The target is the SSB domain of single-stranded DNA-binding protein 3 from Clostridium acetobutylicum.

Target sequence: MNKVVLIGRLTKDPELKFTPGTGTAVASFTLAVDRRFKKEGQQEADFIPIVVWGKQAESTANYMSKGKLMGVSGRIQTRSYDAKDGTRRYVTEIVAEEVQFLE

Starting nanobody, numbered sequentially along the chain: EVQLVESGGGVVQPGGSLRLSCAASGFTISDSSMYWYRQAAGIERELIASIFENGHIRYADSVKGRFTISRDNSENTMYLQMNSLRAEDTGLYYCVKLNYEEDDPEGTNTVWGQGTLVTVSS

Predicted complex (target, then binder):
């Protein structure tokens, strides 16, 4: 079972791209999710990378912008790649299955 | 059958202007989000302008203030007005639309035109 539900605000406008092979739409953005308990000297929000595919990617890029509130449900996906400096990089991101535009 | 046909490319000097057209058939352009992409030699395709089905418009920073996307619903045609052209604007320009499969709600395919060449050189 792999399920995530988030509500947060976009840190920047979504980036819309079409993949080189299939041309599938993908929207990428970071969601700032406030922590429940905020303490002095600690980070007050978590910054969660989100990807949205297909028609929802177009809708997200259309309706959402920096600072707007949205809900995301989906799954955690991990991947790795080799960076230019020869190091292996690991990425954890949320692949959206459902989005809700709250503002 | 959805088809997109670009036109209006050509050779222009720096500082010049061109207007590209994307004639659409097989769908109504006011019901769809549509996009302009460009590709310079040796560089990945770049999304430069978007007009969404509700009329909302976004531009890439590289063209903002110089390019204007628009559509004429009576002609079923999308346009890209390109002003203050620079050498780095040289490339193939494509109009793009996504099609979604009804029996696969996560399935998508992209319709591209053939491209129209813009060359900015003195």
């Amino acid at each position: 079972m792999n399920k995530v539900v988030l509500i947060g605000r976009l840190t920047k406008d979504p980036e819309l791209k079409f993949t080189p092979g299939t041309g599938t739409a993908v929207a990428s953005f970071t969601l700032a999710v406030d922590r429940r308990f905020k303490k002095e000297g600690q980070q007050e929000a978590d910054f969660i990378p989100i990807v949205v595919w297909g028609k929802q990617a177009e809708s997200t890029a259309n309706y959402m912008s920096k600072g707007k509130l949205m809900g995301v449900s989906g799954r955690i996906q991990t991947r790795s790649y080799d960076a230019k400096d020869g190091t292996r990089r690991y990425v954890t991101e949320i692949v959206a299955e459902e989005v809700q535009f709250l503002e | 059958e959805v088809q997109l046909v670009e036109s209006g490319g050509g050779v222009v000097q720096p500082g010049g202007s061109l207007r590209l057209s994307c004639a659409a058939s097989g769908f109504t352009i006011s019901d769809s989000s549509m996009y302009w992409y460009r590709q310079a030699a040796g560089i990945e395709r770049e999304l430069i302008a978007s007009i969404f089905e509700n009329g909302h418009i976004r531009y890439a920073d590289s063209v903002k203030g110089r390019f204007t996307i628009s559509r004429d619903n009576s002609e079923n045609t999308m346009y890209l007005q390109m002003n203050s052209l620079r050498a780095e604007d040289t490339g193939l320009y494509y109009c793009v639309k996504l099609n979604y499969e009804e029996d696969d709600p996560e399935g998508t395919n992209t319709v591209w035109g053939q491209g129209t060449l813009v060359t900015v050189s003195s």

None of these binders has been made or assayed; structures and outcomes alike are computed.

## Design 1: E53D, H56N, E106R, T108S

With E53D, H56N, E106R and T108S, the binder is predicted to bind about as before. In CDR2, N56 keeps the histidine's hydrogen bonds to target N62 but not its packing, and D53 only grazes that residue.

In CDR3, S108 trades packing against target G54 for a hydrogen bond to target T24, while R106 skims the surface. Gains and losses may cancel, and the starting design remains the incumbent.

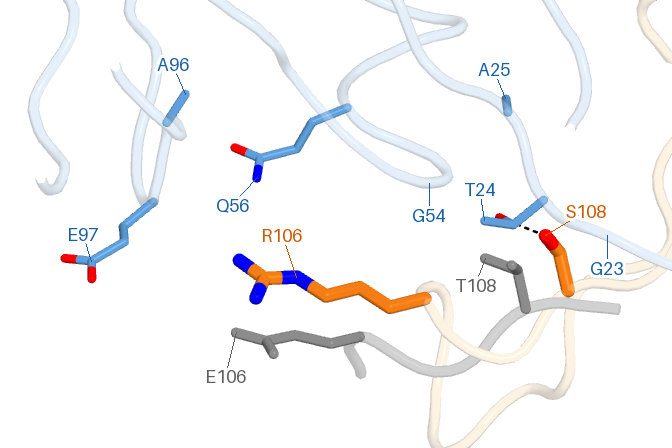
T108S and E106R near target T24, G54 and Q56, with old side chains gray, new ones orange and target residues blue. Here and below, any dashes link polar atoms that lie close in one sampled model; the text goes by what most predictions agree on, which may be fewer bonds.

## Design 2: R58K, E102P, T110P

R58K, E102P and T110P leave the modelled interaction essentially undisturbed. K58 loses the arginine's salt bridge to target D13 but still hydrogen-bonds to the backbone of target A61 and M64. P110 rests against target T22 as well as G23, and position 102 makes no lasting contact either way. The incumbent stays.

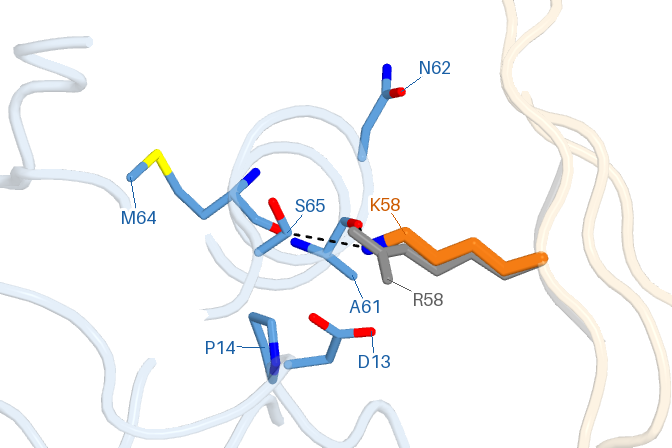
R58K beside target D13, A61 and M64.

## Design 3: R58K, T110A

For R58K with T110A, the predicted effect on complex formation is negligible. K58 again gives up target D13, while A110 stays against target G23 and adds a main-chain hydrogen bond with target T22. Neither swap is kept, but losing the salt bridge twice without a net penalty suggests it is dispensable.

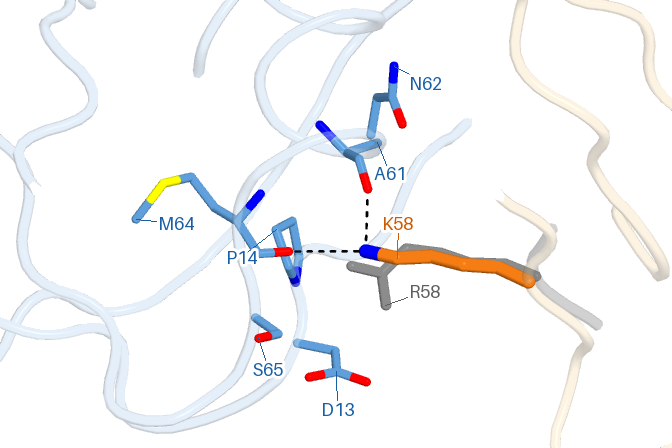
R58K with target D13 and the stretch around A61 and M64.

## Design 4: H56N, T108S, T110A

Carrying H56N, T108S and T110A, the binder is expected to bind slightly more readily and becomes the incumbent. N56 preserves the hydrogen bonds to target N62. S108 leaves target G54 to bond with the backbone of target G23 and A25, and A110 again pairs its main chain with target T22.

Smaller side chains may let CDR3 lie closer to this exposed backbone. All three swaps have also appeared in neutral combinations, so none earns the credit alone.

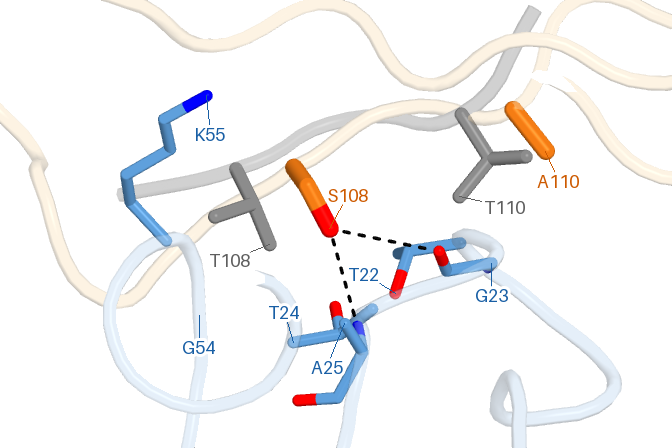
T108S and T110A along target T22 to A25.

## Design 5: Y35Q, R58M, V96W

Y35Q, R58M and V96W severely undermine the predicted interaction and are dropped. The binder can no longer be placed reliably, so only the old contacts offer clues.

Binder Y35 lies against target L16, F18 and E58 and hydrogen-bonds to that glutamate. V96 also meets target F18, and R58 bonds to the target backbone. Glutamine removes the ring, tryptophan may overcrowd the site, and methionine cannot donate those bonds. Any of these could be responsible.

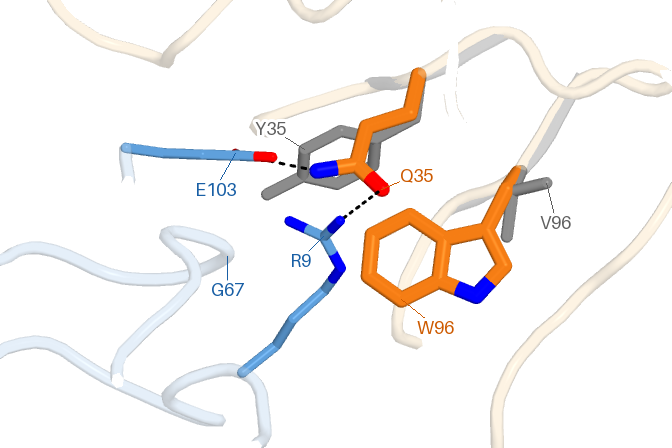
Y35Q and V96W, with the old binder laid onto the new pose near target R9, G67 and E103.

## Design 6: P105L

P105L brings a predicted gain in complex formation and joins the incumbent. Leucine makes the same main-chain hydrogen bond with target K55 as proline, and binder S108 actually loses its bond to target A25. The contacts don't explain the gain, though releasing proline's constraint on the loop is one possibility.

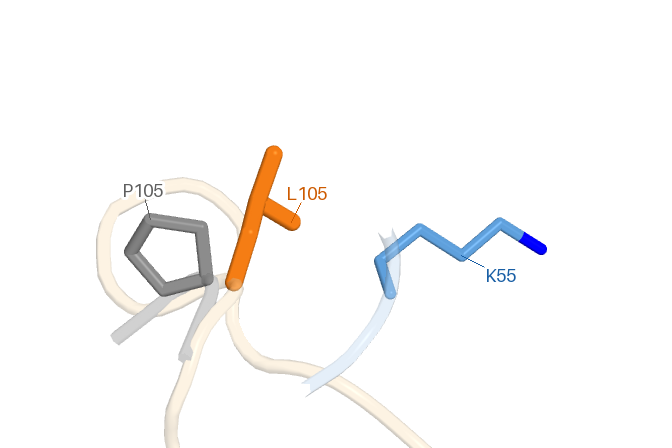
P105L next to target K55.

## Design 7: S108T

With S108T, the binder is predicted to bind less readily, so serine stays. Threonine leans on target T24 instead of hydrogen-bonding to the backbone of target G23. Elsewhere, binder Y37 loses its bond to target F18 while Y100 gains one to target K55.

This reversion isolates position 108. Both side chains have a hydroxyl, so the extra methyl probably makes it harder to aim at the target backbone.

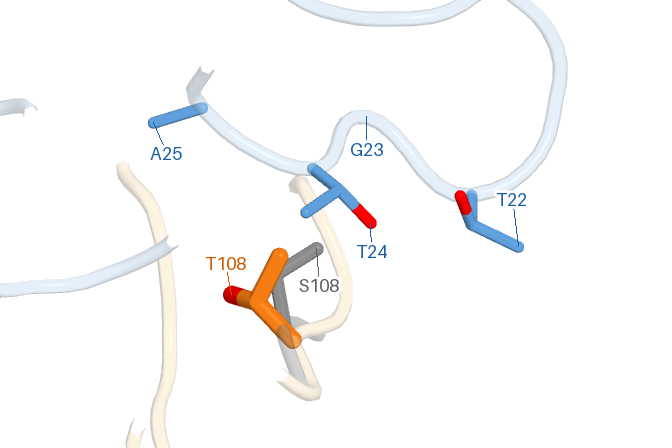
S108T beside target G23, T24 and A25.

## Design 8: E53D, E106R, N109R

E53D, E106R and N109R weaken the modelled interaction, and the incumbent holds. Binder E53 has a salt bridge to target K55, which the shorter D53 hardly reaches here. R106 finds no stable partner, and R109 only brushes target T22.

Binder R58 also loses its bonds to target A61 and M64, and L105 its main-chain bond to target K55. The cost may lie in these scattered losses.

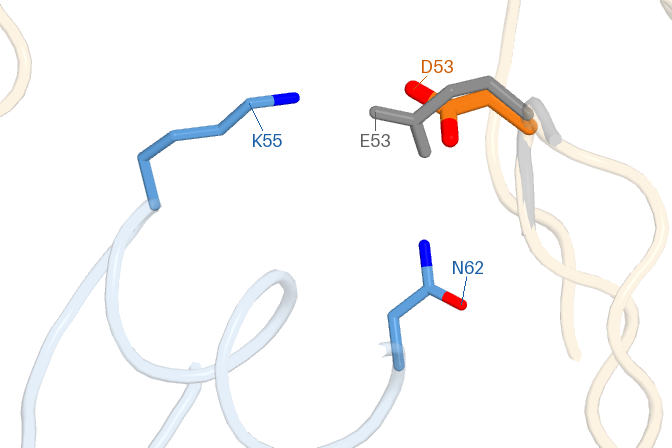
E53D near target K55 and N62.

## Design 9: F52Q

The predicted consequence of F52Q is a large loss in complex formation, so it is discarded. Binder F52 sits against A61 and N62 on the target helix, and with glutamine no dependable binding arrangement emerges. A flexible polar side chain probably cannot replace the ring's broad nonpolar face.

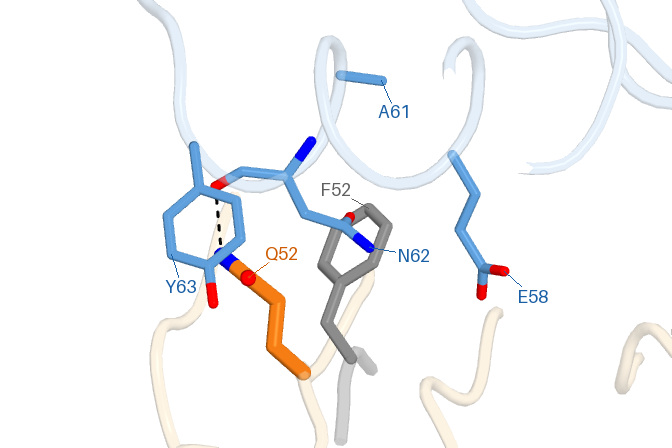
F52Q at the target helix bearing E58, A61, N62 and Y63.

## Design 10: R58K, N109R

Given R58K and N109R, the binder is expected to bind much as before, and neither is adopted. K58 keeps the bonds to the backbone of target A61 and M64, though not N62, and R109 just reaches target T22. Binder R45 picks up contacts with target F18 to P20, while S108 loses its bond to target G23.

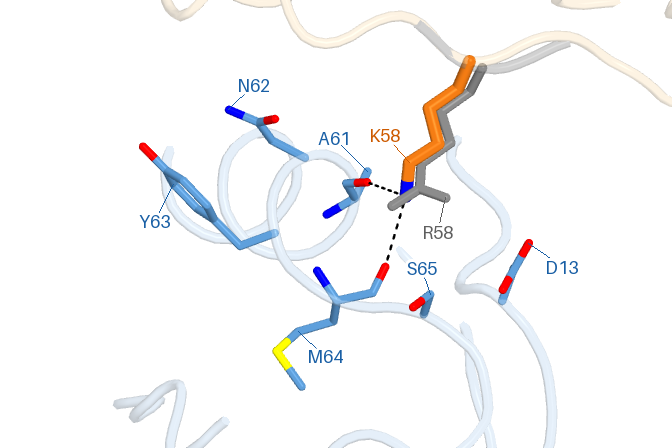
R58K facing target A61, N62 and M64.

## Design 11: F52H, E53D, R58N

F52H, E53D and R58N sharply undermine the computed interaction and are rejected. No trustworthy pose remains to compare with the incumbent, where F52 covers target A61 and N62, E53 pairs with target K55, and R58 bonds to the target backbone.

Histidine is smaller and more polar than phenylalanine, so design 9 makes it a suspect. Asparagine may also be too short at 58, and the effects can't be separated.

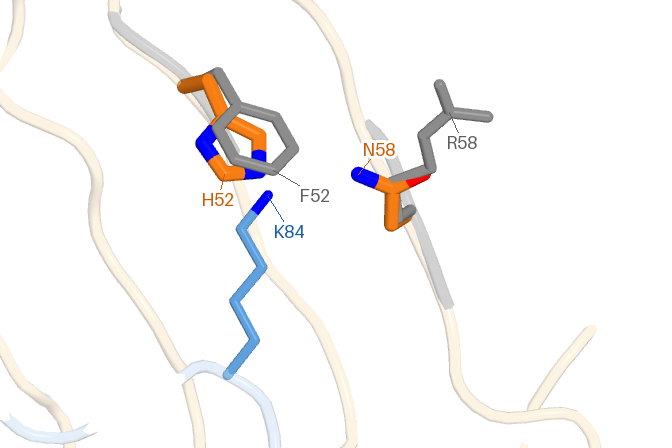
R58N and F52H, with the old binder laid onto the new pose near target K84.

## Design 12: E53D, R58K, E106R, G107N

Together, E53D, R58K, E106R and G107N give a predicted gain in complex formation, and all enter the incumbent. This time D53 keeps the salt bridge to target K55, and K58 holds the backbone of target A61 and M64.

R106 forms a main-chain hydrogen bond with target G54, which the glutamate only grazes. N107 lightly touches target T24, and S108 shifts its bonding from target G23 to T24 and A25. Since E53D and E106R also appear in neutral and losing designs, the benefit probably depends on how the combination seats the loops.

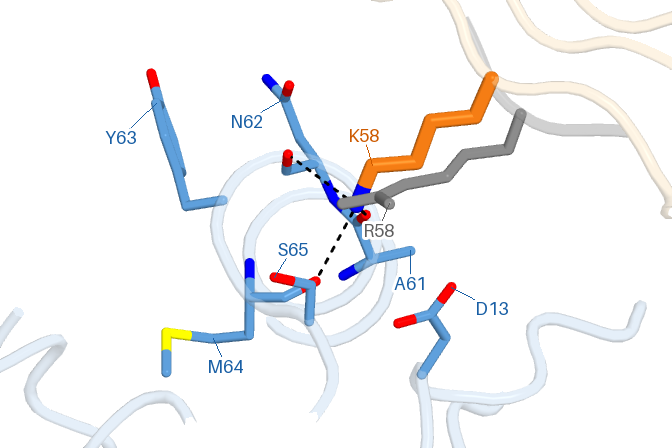
R58K among target D13, A61, N62 and M64.

## Design 13: L98M, L105N, R106W

With L98M, L105N and R106W, the binder is predicted to bind less readily, and the incumbent stands. M98 keeps leucine's contacts with target F18, A25 and E58 and extends to target G23 and T24. N105 and W106 rest against target K55 and W53, but the main-chain bonds at both binder positions disappear.

Binder Y37 also loses its hydrogen bond to target F18, and L47 and V96 their packing against target L16 and F18. The new contacts apparently don't repay those losses.

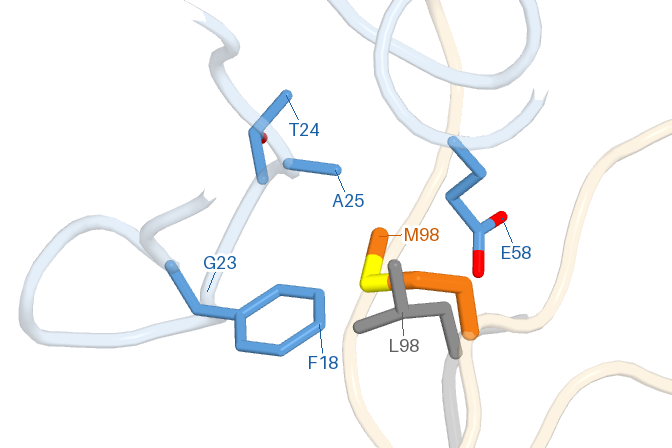
L98M among target F18, G23, T24, A25 and E58.

## Design 14: D104N, N107I, N109R

D104N, N107I and N109R leave the predicted interaction about the same and aren't kept. Position 104 has no stable partner either way, I107 loses a faint touch on target T24, and R109 skims target T22 and G23 as asparagine does. These side chains seem peripheral.

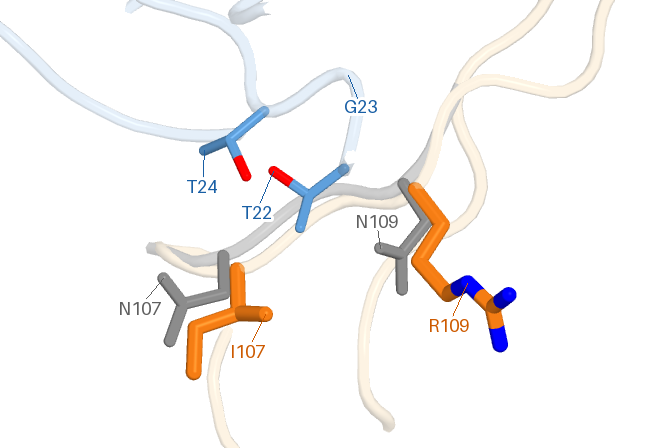
N109R and N107I near target T22, G23 and T24.

## Design 15: S30R, N109R

S30R plus N109R makes no real difference to predicted complex formation, so the incumbent is unchanged. Neither serine nor arginine at CDR1 position 30 engages the target. R109 stays marginal at target T22, and binder S108 regains its bond to target G23 without evident benefit.

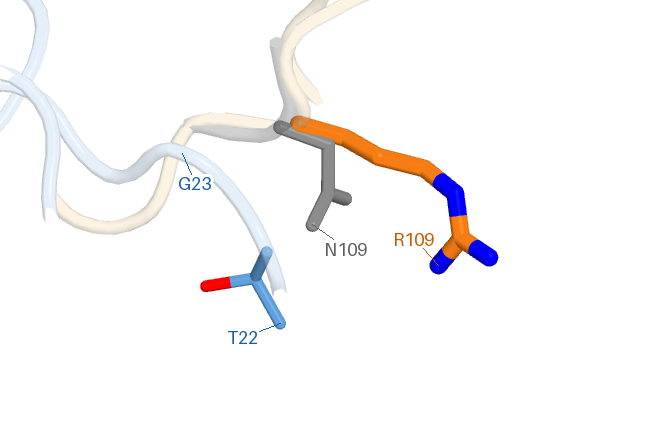
N109R beside target T22 and G23.

## Design 16: E102P, N109R

Carrying E102P and N109R, the binder is expected to bind slightly more readily and becomes the incumbent. Position 102 still makes no lasting contact, and 109 still only brushes target T22 and G23.

Binder S108 regains its bond to target G23, but it does so in design 15 too, so the contacts don't explain the edge. Proline might stiffen CDR3 helpfully in this background, although design 2 includes it without a gain.

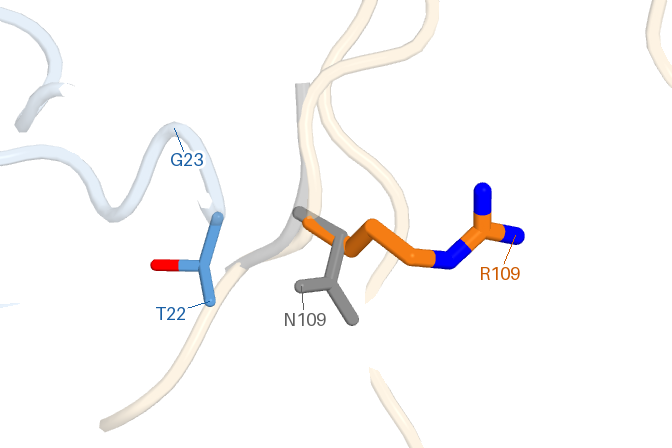
N109R with target T22 and G23.

## What the target wants

Design 16 is the best overall, predicted to bind far better than the start, with moderate confidence in its modelled interface. It carries E53D, H56N, R58K, E102P, P105L, E106R, G107N, T108S, N109R and T110A.

Final sequence: EVQLVESGGGVVQPGGSLRLSCAASGFTISDSSMYWYRQAAGIERELIASIFDNGNIKYADSVKGRFTISRDNSENTMYLQMNSLRAEDTGLYYCVKLNYEPDDLRNSRAVWGQGTLVTVSS

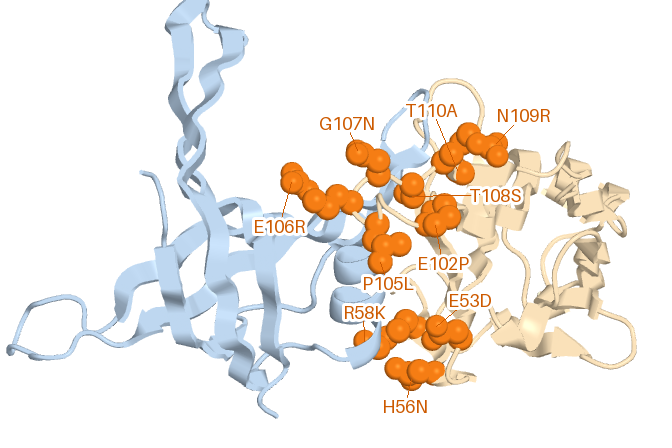
The final complex, with the target pale blue, the binder pale orange and side chains that differ from the start as orange spheres.

The predictions favor aromatic and nonpolar cover for target L16 and F18, supplied by binder Y35, Y37, L47, V96, L98 and W112. Tyrosines at binder 35 and 100 both pack against and hydrogen-bond to target E58. Most of these positions are never varied, so their case rests mainly on modelled contacts.

Along the target helix, the predictions favor phenylalanine at binder 52, hydrogen-bonding side chains at 54 and 56 for target N62, and a long donor, lysine or arginine, at 58. In CDR3 they favor contact with the target's backbone: leucine at binder 105 beside target K55, and serine at 108 with a small residue at 110 along target T22 to A25.

The changes to avoid are polar replacements for binder F52, threonine at 108, and combinations that disturb the cover on target F18 or exchange main-chain hydrogen bonds for extra side-chain packing.